Reshaping a minibinder against hypoxanthine phosphoribosyltransferase

The starting design is a largely helical minibinder of 88 residues, set against hypoxanthine phosphoribosyltransferase from Cyclobacterium. Its second helix lies across strands from near both ends of the target chain, while its opening loop and two other helices gather around the target's C-terminal tail.

Target sequence: MIKIKDLFFAPFITEAQLLSRVNELGAEINEDYRGKSPVLVAVLNGSFMFMSDICKAIDLPIGITFVKIASYSGTQSTGKVRSLLGLECDLSGKDVIIIEDIVDTGKSMAYLLDLLERENPRSVEIASLLLKPTALQENLRIRYLGFEIPDLFVVGYGLDYSGQGRNLRALYQKTEIQSFNHKKN

Starting design: MNMDVIFDAFFERLAAAIERLNPGGRFAPPARAYALALVRAYAEAESREEFRRLARERMRDSLSPEDVELVIDTFERELREARRRAAQ

The two are predicted to dock like this:
């Protein structure tokens, strides 16, 4: 049990479970991309721990870059997708793997996927640590999925509450329960 | 007595028991989510029937009705075990 500001969090996914699953995903990527050099595109800020650990599990020569999805309601002047996302490299003709911490509704991921496809990559696949399948509103294929989770508020392993908790080694789930009286009822 | 220690021990034992059932057939972390949902429902309810109703309501989107009953039954078994240990 941990407290972050006004909220309490119970254990959810342990560090050992996270690292074991990330190693499994890395092994799948090694097999699927054998003989290739994919570019991993991590979505900041929340994916940074997942990105770091999955990179360690991949034995292929990989490119690594980071993106932030900028807010741009009708005020965006112009530019190629690379300028909007702040990409450091040209993705044309590349095998791309998007690294994300969590997919909820899928709207931000669908948007990013559409933007990246405009760069004419050879392929684009999604690696997401978490998916909330009951919240999903988009038709997305997540090739490399860490865990399906219920509609929970979680922190840790890159995920935050009000700027805190990103550096926790495990995942924690929001709760109001601080203690348990097993003699009730 | 340290209520945080009692919660942690029961919670982890419950999560492990649910994990052995493998409800829904996917990845360990649903077990701790179901464990928390059951603990919350138990804390809110004033009767066993209210507890079971709340638990069913909160898990129906994630589990089949049969699996919901299995995890509820698991909670009640672990609760009886915890009470037995505390009586020693």
């Amino acid at each position: 049990m941990i407290k972050i500001k006004d909220l309490f969090f119970a254990p959810f996914i342990t560090e050992a479970q996270l690292l074991s699953r990330v190693n499994e995903l890395g092994a799948e990527i090694n097999e699927d991309y054998r003989g290739k050099s994919p570019v991993l595109v991590a979505v900041l800020n929340g994916s940074f721990m997942f990105m770091s650990d999955i990179c360690k599990a991949i034995d292929l020569p990989i490119g690594i870059t980071f993106v932030k999805i900028a807010s741009y309601s009708g005020t965006q002047s112009t530019g190629k997708v690379r300028s909007l996302l702040g990409l450091e490299c040209d993705l044309s003709g590349k095998d791309v793997i998007i690294i994300e911490d969590i997919v909820d509704t899928g709207k931000s991921m669908a948007y990013l996927l559409d933007l990246l496809e405009r760069e004419n990559p050879r392929s684009v696949e999604i690696a997401s640590l978490l998916l909330k399948p009951t919240a999903l509103q988009e038709n997305l294929r997540i090739r490399y999925l860490g865990f399906e989770i219920p509609d929970l508020f979680v922190v840790g392993y890159g995920l935050d509450y009000s700027g805190q908790g990103r550096n926790l080694r495990a995942l924690y789930q929001k709760t109001e329960i601080q203690s348990f009286n097993h003699k009730k009822n | 007595m340290n209520m945080d220690v009692i919660f942690d021990a029961f919670f982890e034992r419950l999560a492990a028991a649910i994990e052995r059932l493998n409800p829904g057939g996917r990845f360990a972390p649903p077990a701790r989510a179901y464990a928390l949902a059951l603990v919350r429902a138990y804390a809110e309810a004033e009767s066993r029937e209210e507890f079971r109703r709340l638990a069913r309501e909160r898990m129906r989107d994630s589990l089949s009705p049969e699996d919901v009953e299995l995890v509820i039954d698991t909670f009640e078994r672990e609760l009886r075990e915890a009470r037995r240990r505390a009586a020693q």

Every structure and outcome here comes from a computer model, and none is measured.

On the binder's second helix, Arg32 rests against the target's Pro11 and Phe12, Ala33 meets Phe12 and Pro150, and Leu36 lies against Gln173 and Thr175. Farther along, binder Arg40 forms a salt bridge with the target's Glu176. In the target's tail, Phe180 is surrounded by the binder's Phe7, Phe10, Val39, Tyr42, Phe75 and Leu79. Each step alters the running best, initially this design, and is judged against it.

The first step, Pro29Tyr, is predicted to stabilize the complex. Proline at this binder loop position has no lasting contact with the target, whereas tyrosine reaches a patch formed by the target's Pro133, Glu148, Ile149 and Pro150. Aromatic rings sit well against prolines and aliphatic side chains, so the added packing probably explains the gain, although some contacts along the target's tail also rearrange. Tyr29 is carried forward.

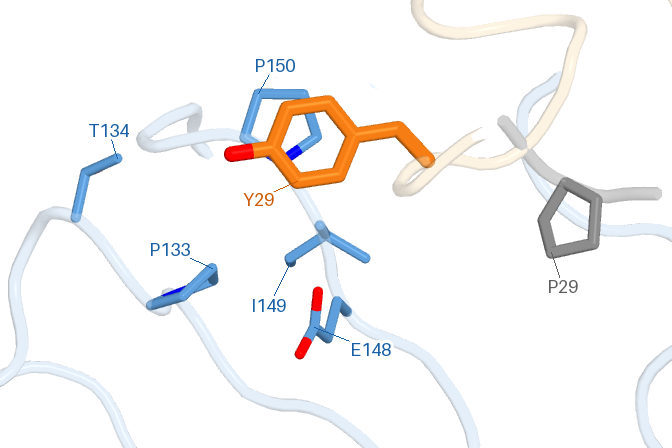
Pro29Tyr, with the old binder overlaid on the new pose, showing the old side chain in gray, the new one in orange, and target residues Pro133, Glu148, Ile149 and Pro150 in blue. Here and below, any dashes link polar atoms that lie close in one sampled model; a bond that most other predictions lack is treated as absent in the text.

Phe7Lys + Tyr29Phe + Tyr42Lys is strongly disfavored by the calculation. The model cannot place this variant reliably, so only the former contacts offer clues. Binder Phe7 lay against the target's Met1, Ile177 and Phe180, and binder Tyr42 against Phe180 and Lys183. Both rings give way to flexible, positively charged chains, while position 29 loses its hydroxyl. The damage cannot be assigned to any one substitution, and none is kept.

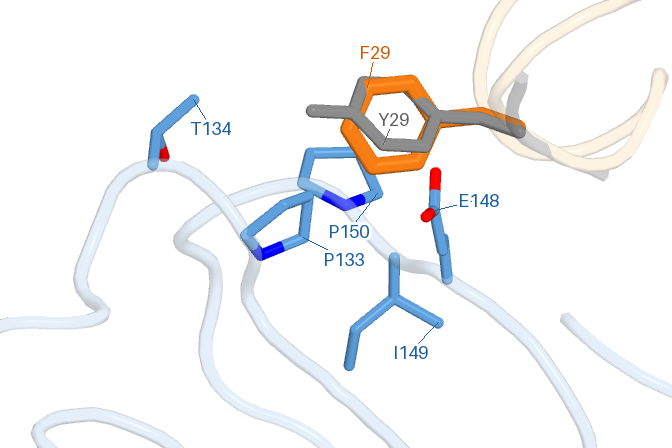
Tyr29Phe, overlaid on the earlier design's pose, beside target residues Pro133, Glu148, Ile149 and Pro150.

Phe7Asp gives a much better predicted binder. The phenylalanine's packing against the target's Met1, Ile177 and Phe180 disappears, and the aspartate only grazes Phe180, Asn181 and His182. The binder also shifts: its Phe11 now settles against the target's Pro11 and Phe180, its Phe10 leaves Phe180, and its Leu36 reaches Ala10. Since the aspartate itself touches so little, the benefit seems to come from this new seating. The variant becomes the running best.

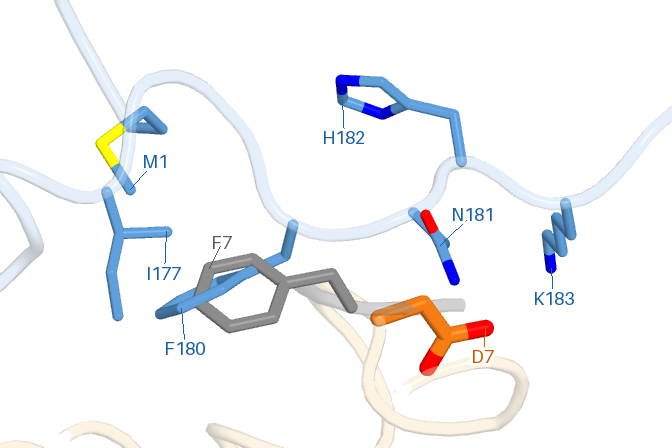
Phe7Asp, with target residues Met1, Ile177, Phe180, Asn181 and His182.

Leu36Glu is expected to hurt badly. Leucine, in the middle of the binder's second helix, fits against the target's Ala10, Gln173 and Thr175, and with glutamate no dependable arrangement of the complex emerges. Although glutamine and threonine are polar, their carbon atoms offer a surface for nonpolar packing. A carboxylate pressed against that surface would probably shed water without finding adequate partners. Leu36 stays.

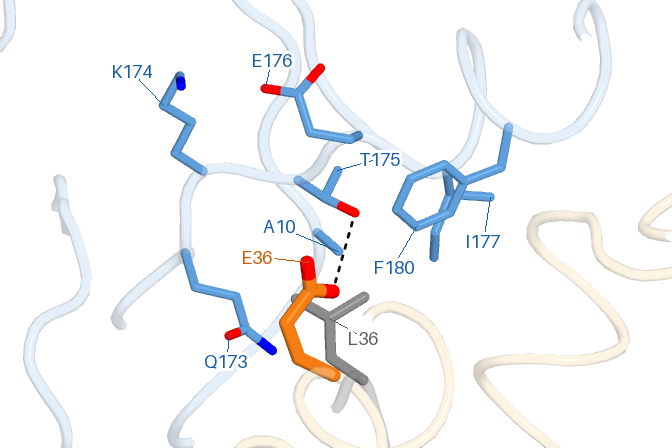
Leu36Glu, with target residues Ala10, Gln173, Lys174 and Thr175.

Arg32Met is inferior by the score. Methionine preserves the packing against the target's Pro11 and Phe12, as well as the backbone hydrogen bond to Gln173, and binder Ala33 even regains a contact with Phe12. What goes missing is the arginine's hydrogen bond to the target's Gln17. This suggests that the site rewards a side chain able to make a polar bond as well as pack. The running best is unchanged.

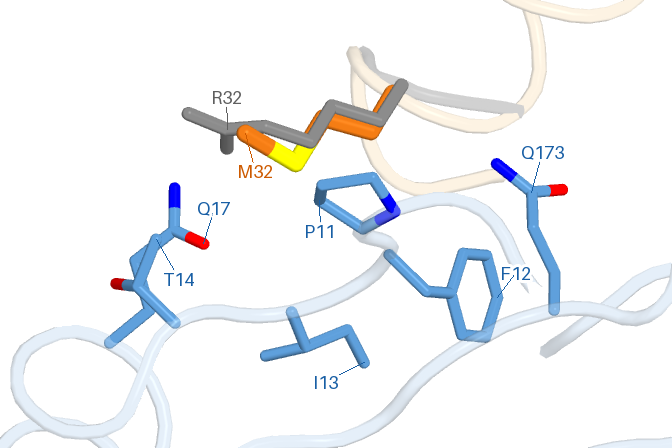
Arg32Met, with target residues Pro11, Phe12, Gln17 and Gln173.

Val5Lys + Tyr29Arg + Val39Ala is predicted to destabilize the complex severely. The variant has no trustworthy pose. In the running best, both binder valines are marginal, with Val5 brushing the target's Asn181 and Val39 skimming Ile177 and Phe180, while Tyr29 is well seated on the patch around Pro150. Losing that ring is the most plausible cause, but this step does not separate it from the other substitutions. All three are dropped.

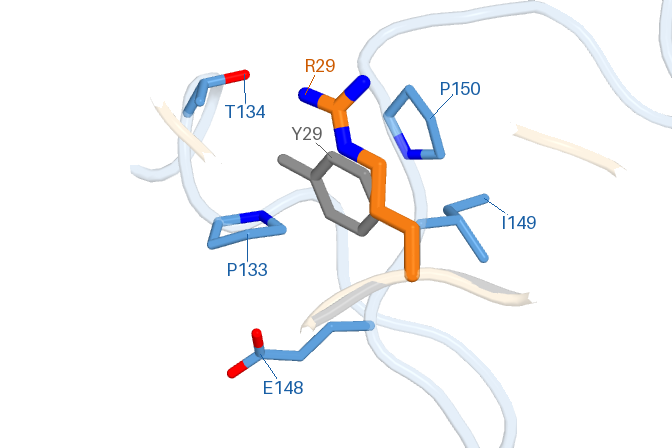
Tyr29Arg, overlaid on the earlier design's pose, beside target residues Pro133, Glu148, Ile149 and Pro150.

Ala33Leu makes a far poorer predicted binder. The alanine's methyl group points from the second helix onto the target's Pro150, and with leucine the model no longer settles on a binding position. The likely reason is space. Where a helix runs close to its partner, a larger side chain can push the surfaces apart even if its nonpolar character suits them. Ala33 is retained.

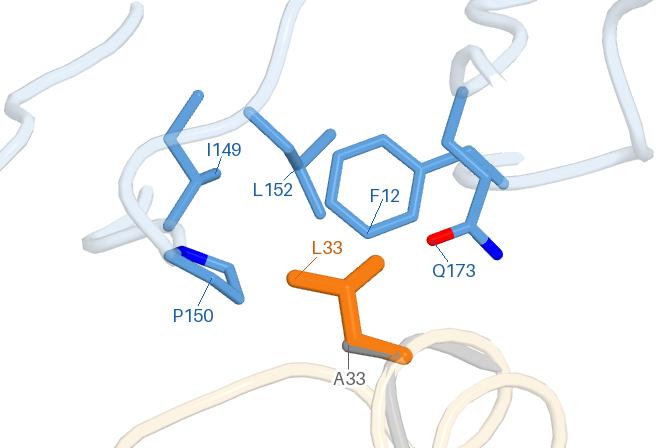
Ala33Leu, overlaid on the earlier design's pose, with target residues Phe12, Ile149, Pro150 and Leu152.

Tyr29Val is heavily disfavored by the calculation. It removes the ring that covers the target's Pro133, Glu148, Ile149 and Pro150, and the binder's placement becomes uncertain. Here a change at position 29 alone is enough to cause a large loss. Valine is hydrophobic but short and branched, so the patch appears to need the reach or flat face that tyrosine provides. The running best keeps Tyr29.

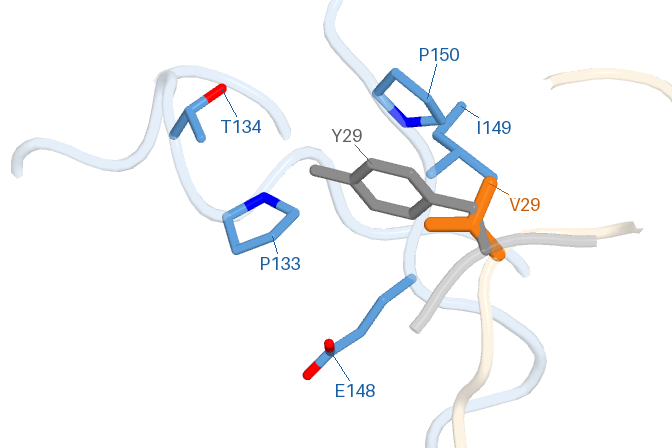
Tyr29Val, with target residues Pro133, Glu148, Ile149 and Pro150.

Arg40Glu is superior by the score. Reversing the charge on this second-helix residue gives up the salt bridge to the target's Glu176. In exchange, the glutamate forms hydrogen bonds with Thr175 and the backbone of Glu176, while still lying against Ile177. An exposed salt bridge is often worth little because water competes for both charges, and a shorter side chain accepting bonds from a hydroxyl and a backbone amide may hold this loop better. Glu40 joins the running best.

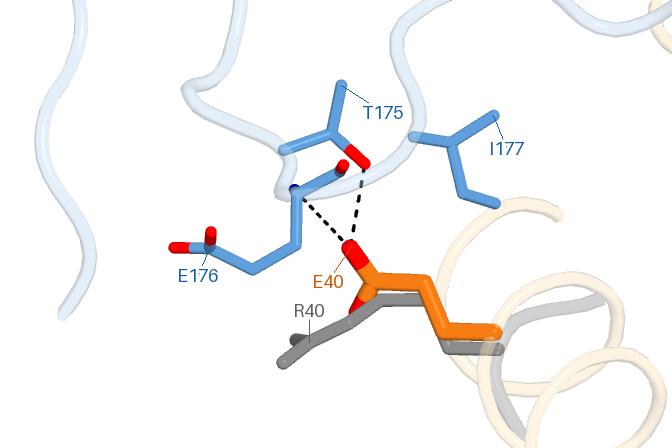
Arg40Glu, with target residues Thr175, Glu176 and Ile177.

Met3Phe + Ala28Arg + Arg32Asn is expected to help. In the binder's opening loop, Phe3 keeps methionine's contact with the target's His182 and adds Ile177. Where binder Ala28 hardly reached the target's Glu148, Arg28 forms a salt bridge with it and lies against both it and Pro133. Binder Asn32 trades the hydrogen bond to Gln17 for one to the backbone of Pro11, retaining the packing on Pro11 and Phe12 and the backbone bond to Gln173. Any of these could contribute, so the credit belongs to the set, and all three are carried forward.

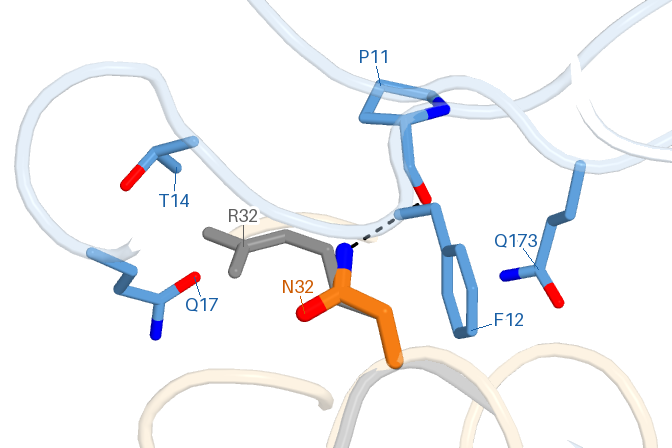
Arg32Asn, with target residues Pro11, Phe12, Gln17 and Gln173.

Glu12Asp leaves the predicted stability of the complex about the same. This position on the binder's first helix has no persistent contact with the target in either form. Shortening the side chain while keeping its charge presumably changes little that the target can sense, and the running best keeps Glu12.

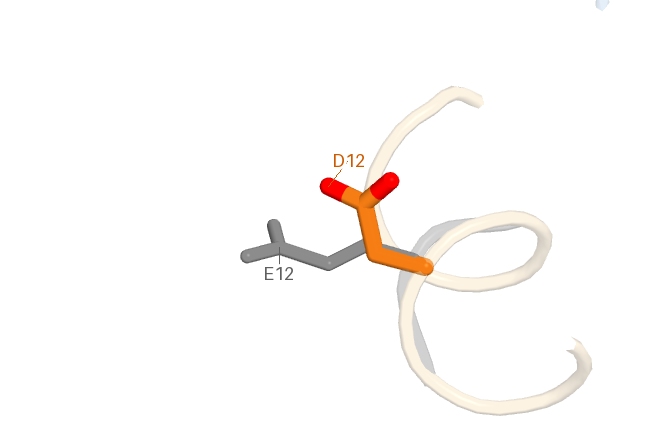
Glu12Asp on the binder, with no target residue near enough to be drawn.

Asn32Gln is roughly neutral by the score. The longer amide bonds to the backbone of the target's Phe12 instead of Pro11 and also reaches Gln17. It stops packing against Pro11 but keeps the contact with Phe12 and the backbone bond to Gln173. These exchanges appear to balance, which fits the idea that position 32 benefits from a side-chain hydrogen bond but has a choice of partners. Asn32 remains.

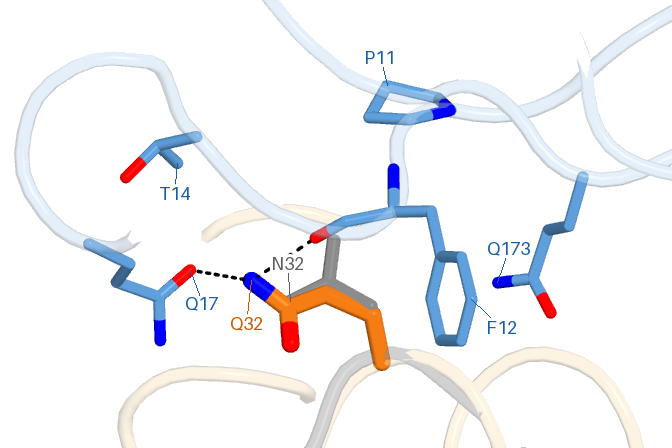
Asn32Gln, with target residues Pro11, Phe12, Gln17 and Gln173.

Asp4Ser is neither favored nor disfavored to any clear degree by the calculation. Aspartate in the binder's opening loop has only a glancing contact with the target's His182, and serine has an equally faint one with Asn181. Neither the charge nor the exact shape seems important at this edge of the interface. The substitution is not adopted.

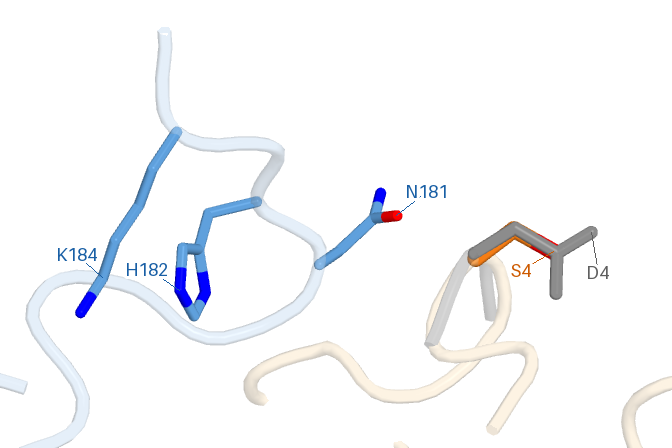
Asp4Ser, with target residues Asn181, His182 and Lys184.

Tyr29Gln is predicted to destabilize the complex greatly. Glutamine still meets the target's Ile149 and Pro150 but loses Pro133 and Glu148, and the neighboring binder Arg28 stops packing against those same residues. The tyrosine ring may therefore both cover the patch and help position the arginine, which a narrow, flexible amide apparently cannot do. Tyr29 is kept.

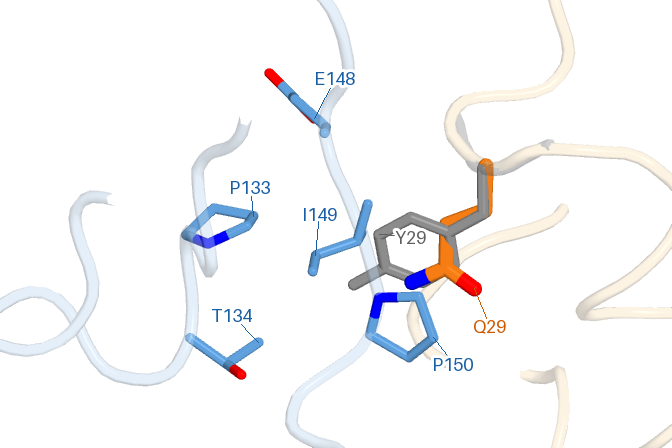
Tyr29Gln, with target residues Pro133, Glu148, Ile149 and Pro150.

Leu36Val yields a poorer predicted binder. Valine maintains contact with the target's Gln173 but falls short of Thr175, and a new backbone hydrogen bond between binder Ile6 and target Asn181 does not make up the difference. Valine is also less comfortable in a helix. The loss is milder than with glutamate, suggesting that nonpolar character matters here and that leucine's length adds to it. Leu36 stays in place.

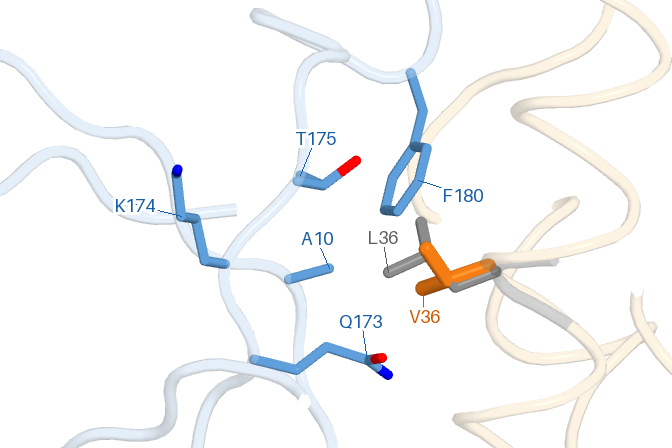
Leu36Val, with target residues Ala10, Gln173, Thr175 and Phe180.

The best design overall carries Met3Phe + Phe7Asp + Ala28Arg + Pro29Tyr + Arg32Asn + Arg40Glu. It is a far better predicted binder than the starting design, and its interface is modelled with confidence.

Final design: MNFDVIDDAFFERLAAAIERLNPGGRFRYPANAYALALVEAYAEAESREEFRRLARERMRDSLSPEDVELVIDTFERELREARRRAAQ

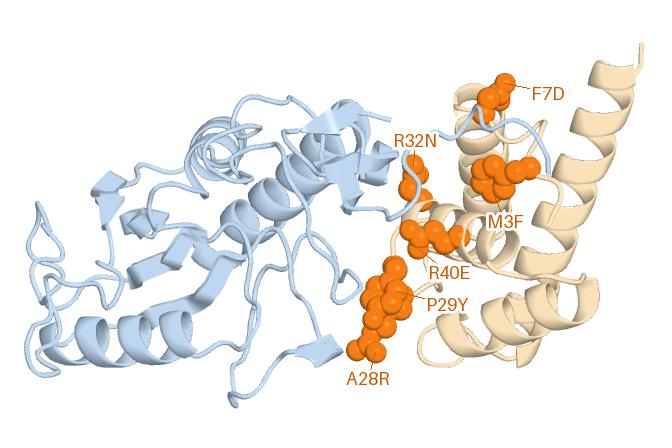
The whole final complex, with the target in pale blue, the binder in pale orange, and the side chains that differ from the start as orange spheres.

The predictions favor a binder anchored by its second helix and the loop just before it. Binder position 29 does best with tyrosine spread over the target's Pro133, Glu148, Ile149 and Pro150. Position 33 favors a small alanine against Pro150, and position 36 a leucine long enough to span Gln173 and Thr175. Polar side chains suit the sites alongside: asparagine or glutamine at 32, bonding to the target's backbone at Pro11 or Phe12, and glutamate at 40, bonding to Thr175 and the backbone of Glu176.

Around the target's tail, the calculation prefers aspartate to phenylalanine at binder position 7, in a pose where binder Phe11 and Val39 meet Phe180. Binder Phe3 against Ile177 and His182, and binder Arg28 paired with Glu148, also belong to the favored design, though their separate contributions are unknown. Binder positions 4 and 12 tolerate the modest substitutions tried. The changes to avoid, by these predictions, are removing the ring at 29, adding bulk at 33, putting a negative charge or a shorter side chain at 36, and leaving 32 without a side-chain hydrogen bond.